# A helical minibinder for a Pseudomonas DUF3077 protein

The starting design was an 84-residue minibinder modelled against a DUF3077 domain-containing protein from an unclassified Pseudomonas. All structures and binding changes here were computed, not measured.

Target sequence: MTDYLETTALPFGMRDSRQQPFFSVNAGISLEDALCHLSHLLGCAYESTYELADGDGVEKRLAWSALHHIEGAKGLVDALILKN

Starting design: SKKRIKRILKRIKKNHKFFSEKIVEENPDFKEQAESIKEDLEELLEEFDKDGNIHEEILEFPQKLIQFILAVIISRLSKKSGSS

This is the structural model for those sequences.
């Protein structure tokens, strides 16, 4: 049953000058906890995406915020799928 | 727990509904994609209520949802590029 799934360790996100990802999903996060955090990340991405408007400046930061939260959400899903 | 997972899925469904209604009003091209995700979430919740088991598609709906948000982000950024 999928409710016994746990994450595997999976680096994700933007990379530093040595190509090391800034973030990683920790191993052993339960499916419940991963889904809870996924829901939060998606909610943040929704708000940032909805507030996007034409123009530069603040709109670029909102776009980066939405993409950052989506990267986290994708990392969580990938870490659940790639386990074992 | 199963009750917790159900609450998380219901919150994801509610947040998707609010987000997608605003997005589809702005751009009807997203209507079919938004409705497909809504129907998947409703079906997942019904199957979960019926037999109490977590099904394989619990991992598939997040991928569809992530793709939808990404498409919306790209669309909003492209509107800036297409302005004269």

The binder rested on the target through helices 1 and 3. Helix 1 ran from the target's E32 and D33 past S39 to Y46 and Y50. Helix 3 laid mostly aliphatic side chains against a hydrophobic surface that included the target's L35, L42, I70 and V77. Each trial edited the best design so far, called the incumbent, and was compared with it. Edits always name binder residues.

## The middle and start of helix 3

The first trial was I69A, where the isoleucine had packed against the target's Y46 and I70. The edit was predicted to improve binding and gave the new incumbent. Alanine kept only the contact with I70, while the binder's L70 also reached that residue and I58 reached the target's L31. A smaller side chain may have let helix 3 settle more comfortably.

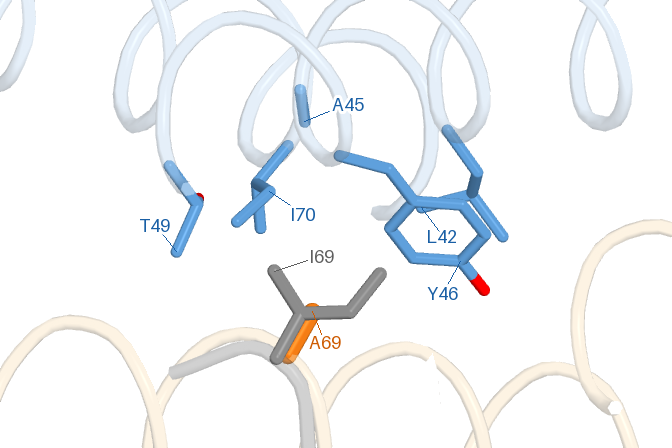
I69A beside the target's L42, A45, Y46, T49 and I70, with the old side chain in gray, the new one in orange and target residues in blue. These views use one predicted model apiece and draw its polar contacts as dashes; the text goes by what most predictions agree on, which may be fewer bonds.

H55Q replaced a histidine at the start of helix 3 that only grazed the target's T2. According to the prediction, it made the binder far worse at holding the target. No reliable pose emerged, and so faint a contact does not explain the loss.

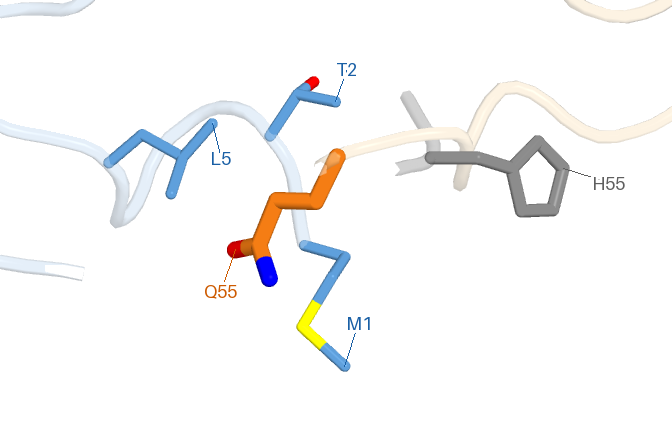
H55Q with the target's M1, T2 and L5.

## Helix 1 and its neighbors on helix 3

I12V shortened a helix 1 residue that lay against the target's S39. Under this edit, predicted affinity fell sharply, and the model could not place the binder with confidence. Valine has one carbon fewer and favors helices less, so a close fit may have loosened.

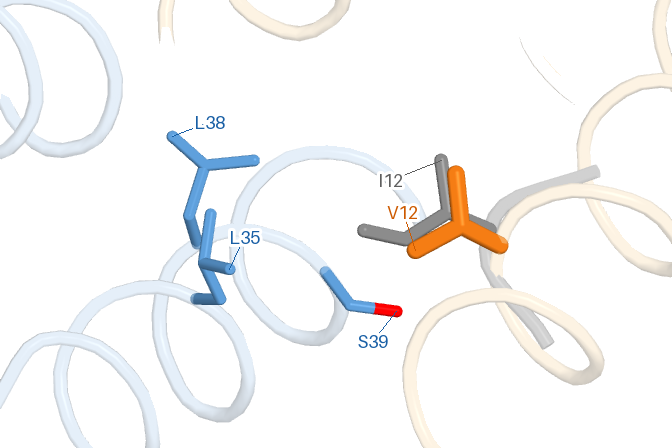
I12V near the target's L35, L38 and S39.

S1Y+H16Y put tyrosines at the binder's N-terminus and in helix 1, where the old residues had brushed the target's E32 and Y46, respectively. The modelled interaction suffered badly, leaving the pose uncertain. Either ring might have been too bulky, but neither was tested alone.

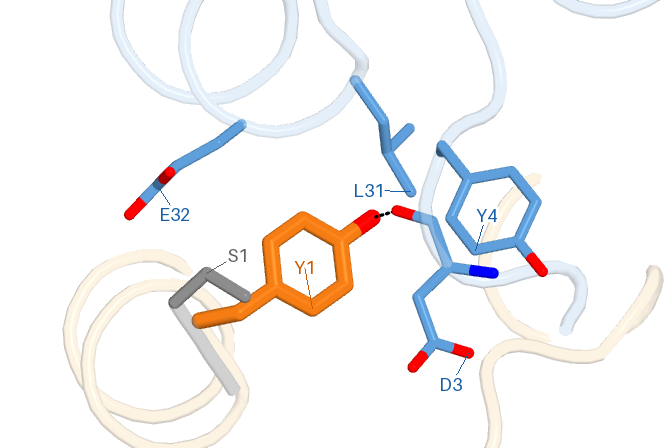
S1Y with the target's D3, Y4, L31 and E32.

F19I+I58Y changed both helices. F19 had rested on the target's Y46 and T49, and I58 on its L31 and L35. From what the model said, the pair likely diminished binding greatly, and no convincing complex formed. Losing a flat ring beside Y46 or crowding the target's leucines could each have been responsible.

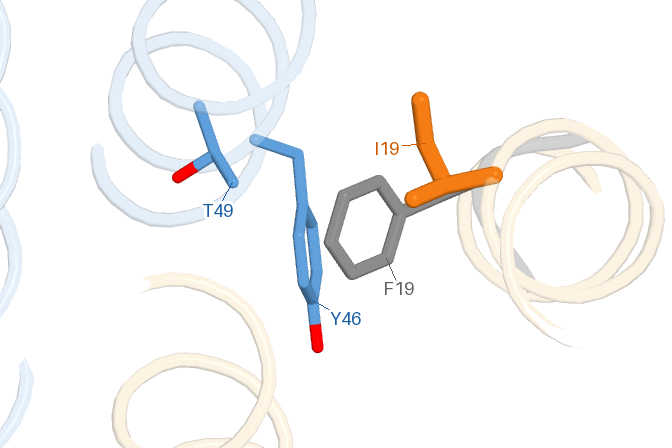
F19I beside the target's Y46 and T49.

Next came L65M, at a helix 3 leucine that contacted the target's L42. It tended to worsen binding in the model. Methionine kept L42 and added Y46, but the binder's I54 lost the target's T2, and I58 lost L31 and L35. The longer side chain seemed to gain locally while unseating the start of the helix.

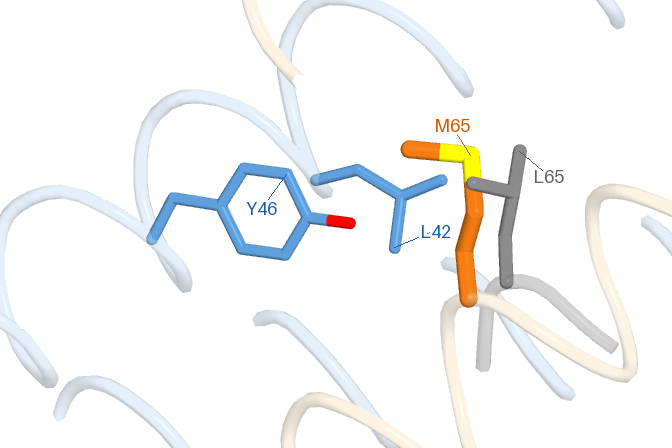
L65M with the target's L42 and Y46.

## The edges of the interface

E26K reversed a charge late in helix 1, where the glutamate had made only marginal contact with the target's A53. According to the prediction, the binder became better at holding the target, and the edit was carried forward. Lysine formed a salt bridge with the target's D54, and the binder's H16 gained a hydrogen bond to Y46. Replacing likely repulsion between acids with attraction was the simplest explanation.

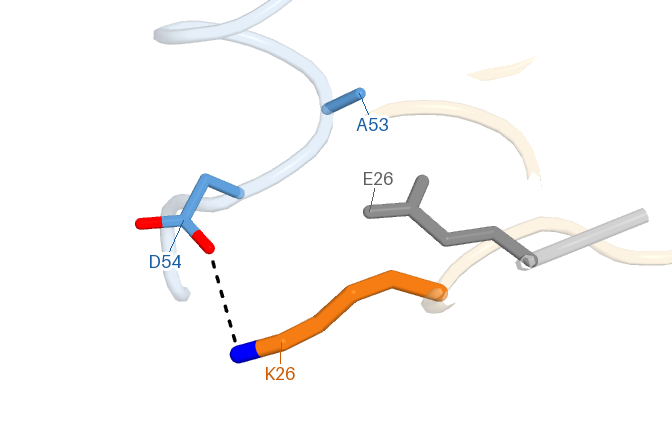
E26K near the target's A53 and D54.

R4T+K80L removed two positive charges. R4 had packed on the target's E32 and C36 and formed salt bridges with E32 and D33, while K80, late in helix 3, had touched its V58. Under the pair, computed affinity went down. Leucine still met V58, but threonine merely packed against E32. The lost salt bridges were the likelier cause, though the edits were not separated.

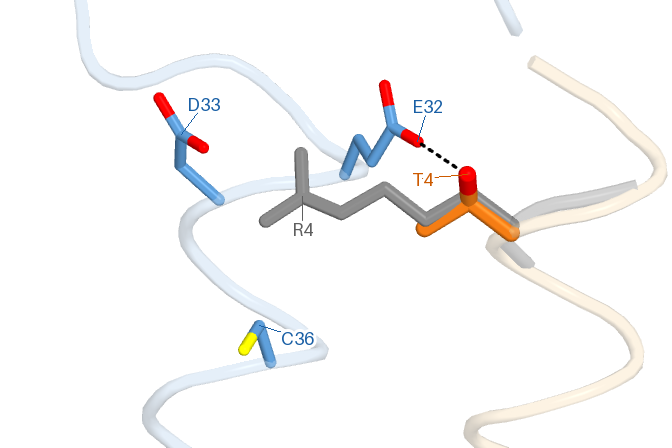
R4T with the target's E32, D33 and C36.

I5K+K22M altered opposite ends of helix 1, where I5 had leaned on the target's E32 and K22 on its Y50. The predicted interaction suffered severely, with no dependable pose. A lysine near an acid might look attractive, but position 5 may have needed nonpolar packing instead. K22M could also have contributed.

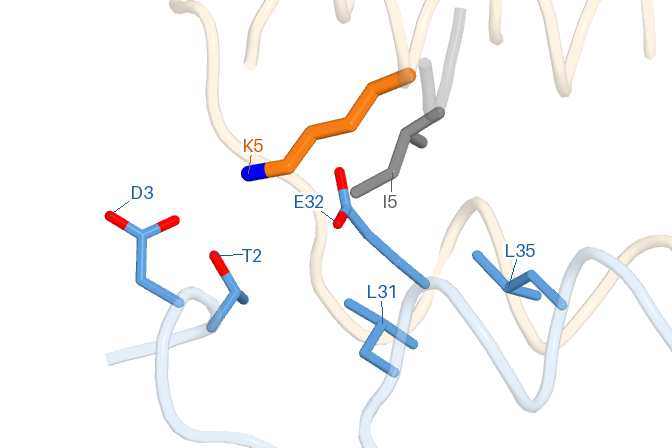
I5K, laid onto the earlier design's pose, with the target's T2, D3, L31, E32 and L35.

## Along helix 3

I66V+R76V introduced two valines. I66 had packed against the target's A73 and K74, and R76 had hydrogen-bonded to the backbone of its L52 and G55. From what the model said, the pair likely enhanced binding, and it became the incumbent. V66 kept the same partners, while V76 packed on L52 and A53. Compact nonpolar contact may have suited that patch better than a flexible arginine, although the smaller residue at 66 could have shared the credit.

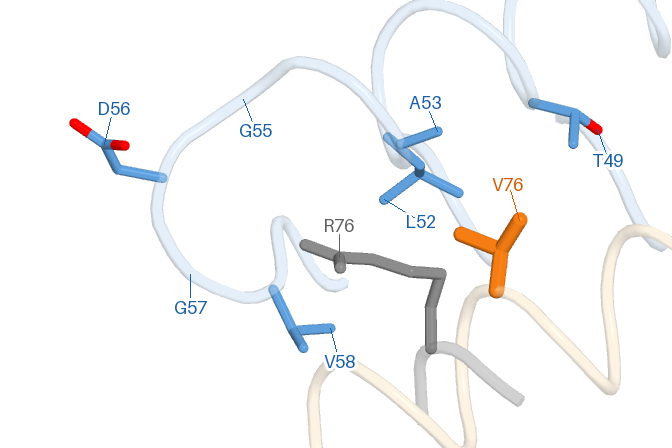
R76V beside the target's T49, L52, A53 and the G55 to V58 loop.

H55Q was then tried on this incumbent, in which the histidine had no persistent target contact. It tended to worsen predicted binding, less drastically than before. Glutamine made no lasting contact either, and the binder's I73 lost the target's L52. The contacts left the cause unclear.

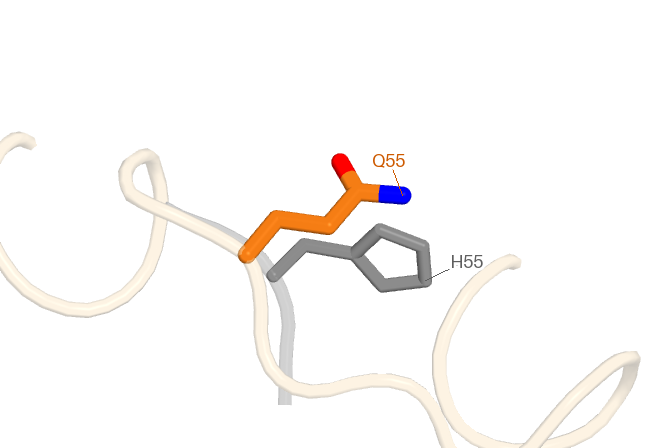
H55Q, with no target residue close enough to be drawn.

K22Y+V76Y added rings where K22 had touched the target's Y50 and V76 its L52 and A53. According to the prediction, the binder was about as good as before at holding the target, so the incumbent stayed. Y22 packed on Y50 and A53 and hydrogen-bonded to D54. Y76 kept A53 but traded L52 for T49, and the binder's I73 and K80 also lost L52. Gains and losses may have cancelled.

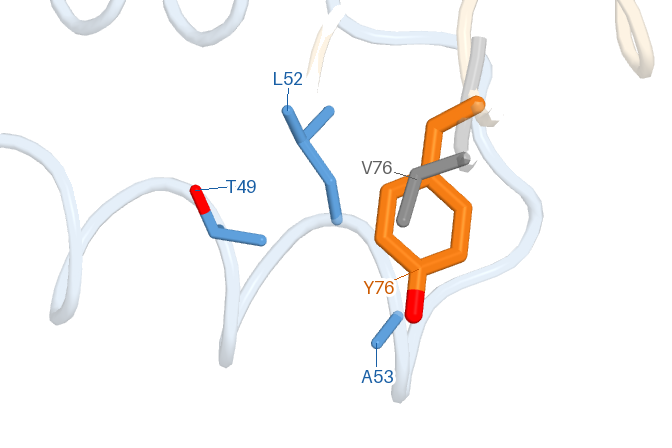
V76Y with the target's T49, L52 and A53.

E56Q+A69V neutralized a glutamate with no steady target contact and enlarged the alanine that touched the target's I70. Under these edits, predicted affinity went up, and both were kept. Q56 remained out of contact, whereas V69 reached L42 and Y46 as well as I70. Valine may have filled space that alanine left empty without the crowding of isoleucine. Removing a negative charge near an acidic target might also have helped.

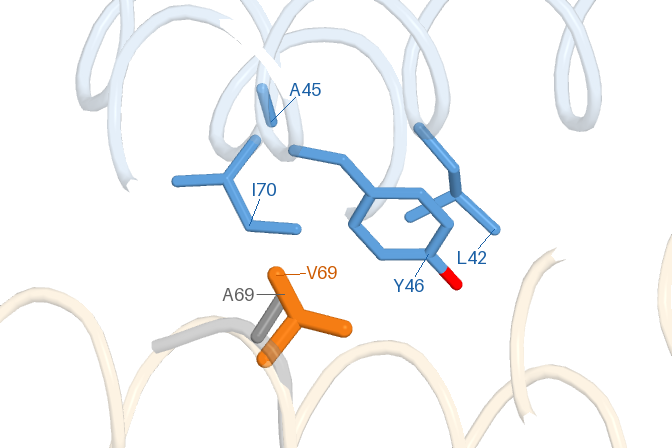
A69V among the target's L42, A45, Y46 and I70.

## The grooves around the target's L35 and I70

R11Y+I58K changed a helix 1 arginine that skimmed the target's H40 and the isoleucine covering its L31 and L35. The modelled interaction suffered. Y11 picked up S39, but K58 had no stable partner, and the binder's L59 exchanged L80 and N84 for I81. A charged side chain probably suited the leucine patch poorly, though its effect was not isolated.

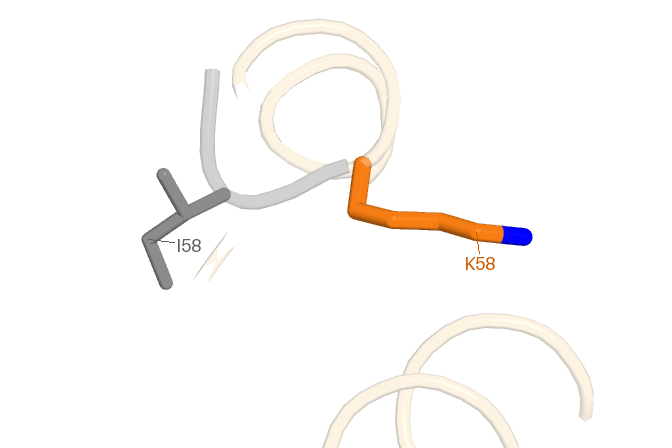
I58K, with the old binder laid onto the new pose and no target residue close enough to be drawn.

I12M put a longer side chain where isoleucine met the target's S39. From what the model said, it likely diminished binding. Methionine reached L38 as well as S39, but the binder's L59 lost N84 and K80 lost A53. Together with I12V, this suggested a site fitted to isoleucine's size and shape.

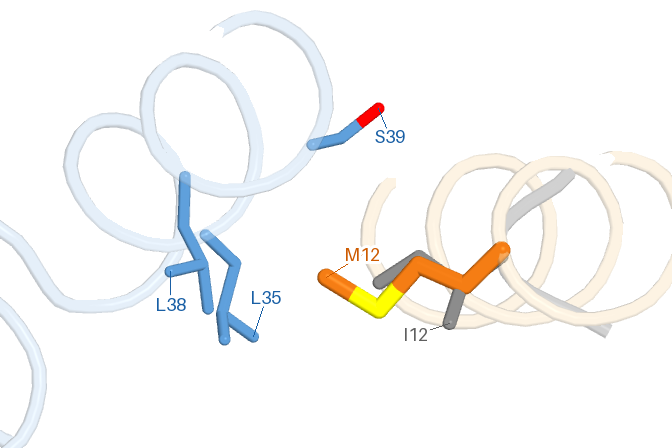
I12M beside the target's L35, L38 and S39.

F19S+V66Y shrank the residue lying on the target's Y46, T49 and Y50 and enlarged the one on its I70, A73 and K74. The pair was predicted to worsen binding greatly. S19 retained only Y46 and Y66 only I70. The pose shifted, pulling the binder's I58 off L31 and L35. Lost aromatic packing, a ring wedged against the target's helix, or both could have been the cause.

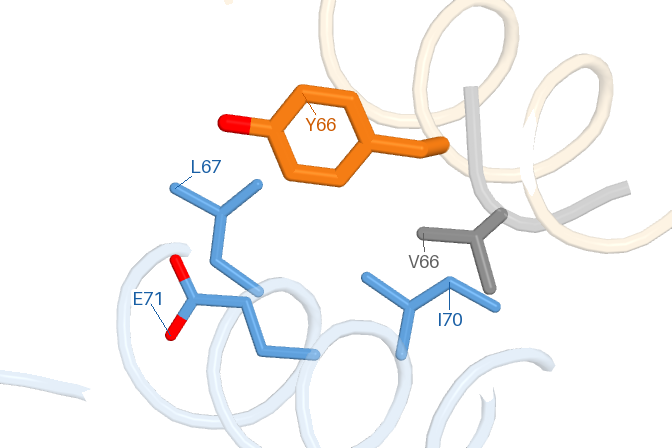
V66Y near the target's L67, I70 and E71, with the old binder laid onto the new pose.

## What the target wants from a binder

The best design overall came from the E56Q+A69V trial and differed from the start by E26K+E56Q+I66V+I69V+R76V. It was predicted to bind far better than the starting design, with a confidently modelled interface.

Final design: SKKRIKRILKRIKKNHKFFSEKIVEKNPDFKEQAESIKEDLEELLEEFDKDGNIHQEILEFPQKLVQFVLAVIISVLSKKSGSS

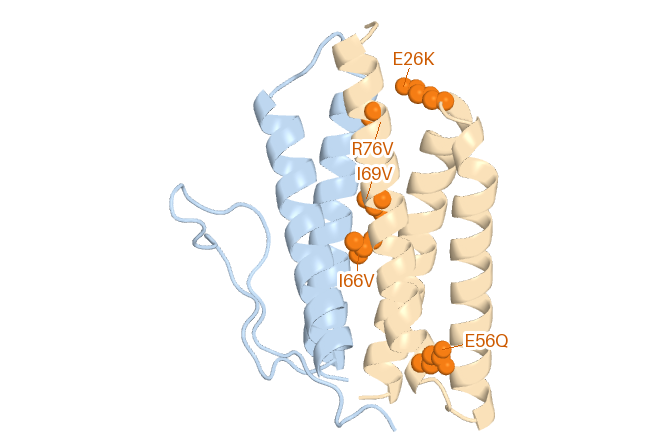
The final complex, with the target in pale blue, the binder in pale orange and side chains that differ from the start as orange spheres.

The predictions favored closely fitted aliphatic residues along helix 3: isoleucine at 58 over the target's L31 and L35, leucine at 65 on L42, and valines at 66, 69 and 76 against the surface formed by Y46, L52, I70 and A73. On helix 1 they favored isoleucine at 12 against S39, phenylalanine at 19 against Y46 and Y50, and positive charges at 4 and 26 facing the target's E32 and D54. The evidence was clearest at 12, 26, 65 and 69, which were each edited alone.

The predictions argued against replacing H55 with glutamine, despite its modest contacts, and against methionine at 12 or 65. Less certainly, because these came in paired edits, they disfavored lysine at 5 or 58, tyrosine at 58 or 66, and loss of the ring at 19. An added local contact was no guide to predicted affinity when packing elsewhere came loose.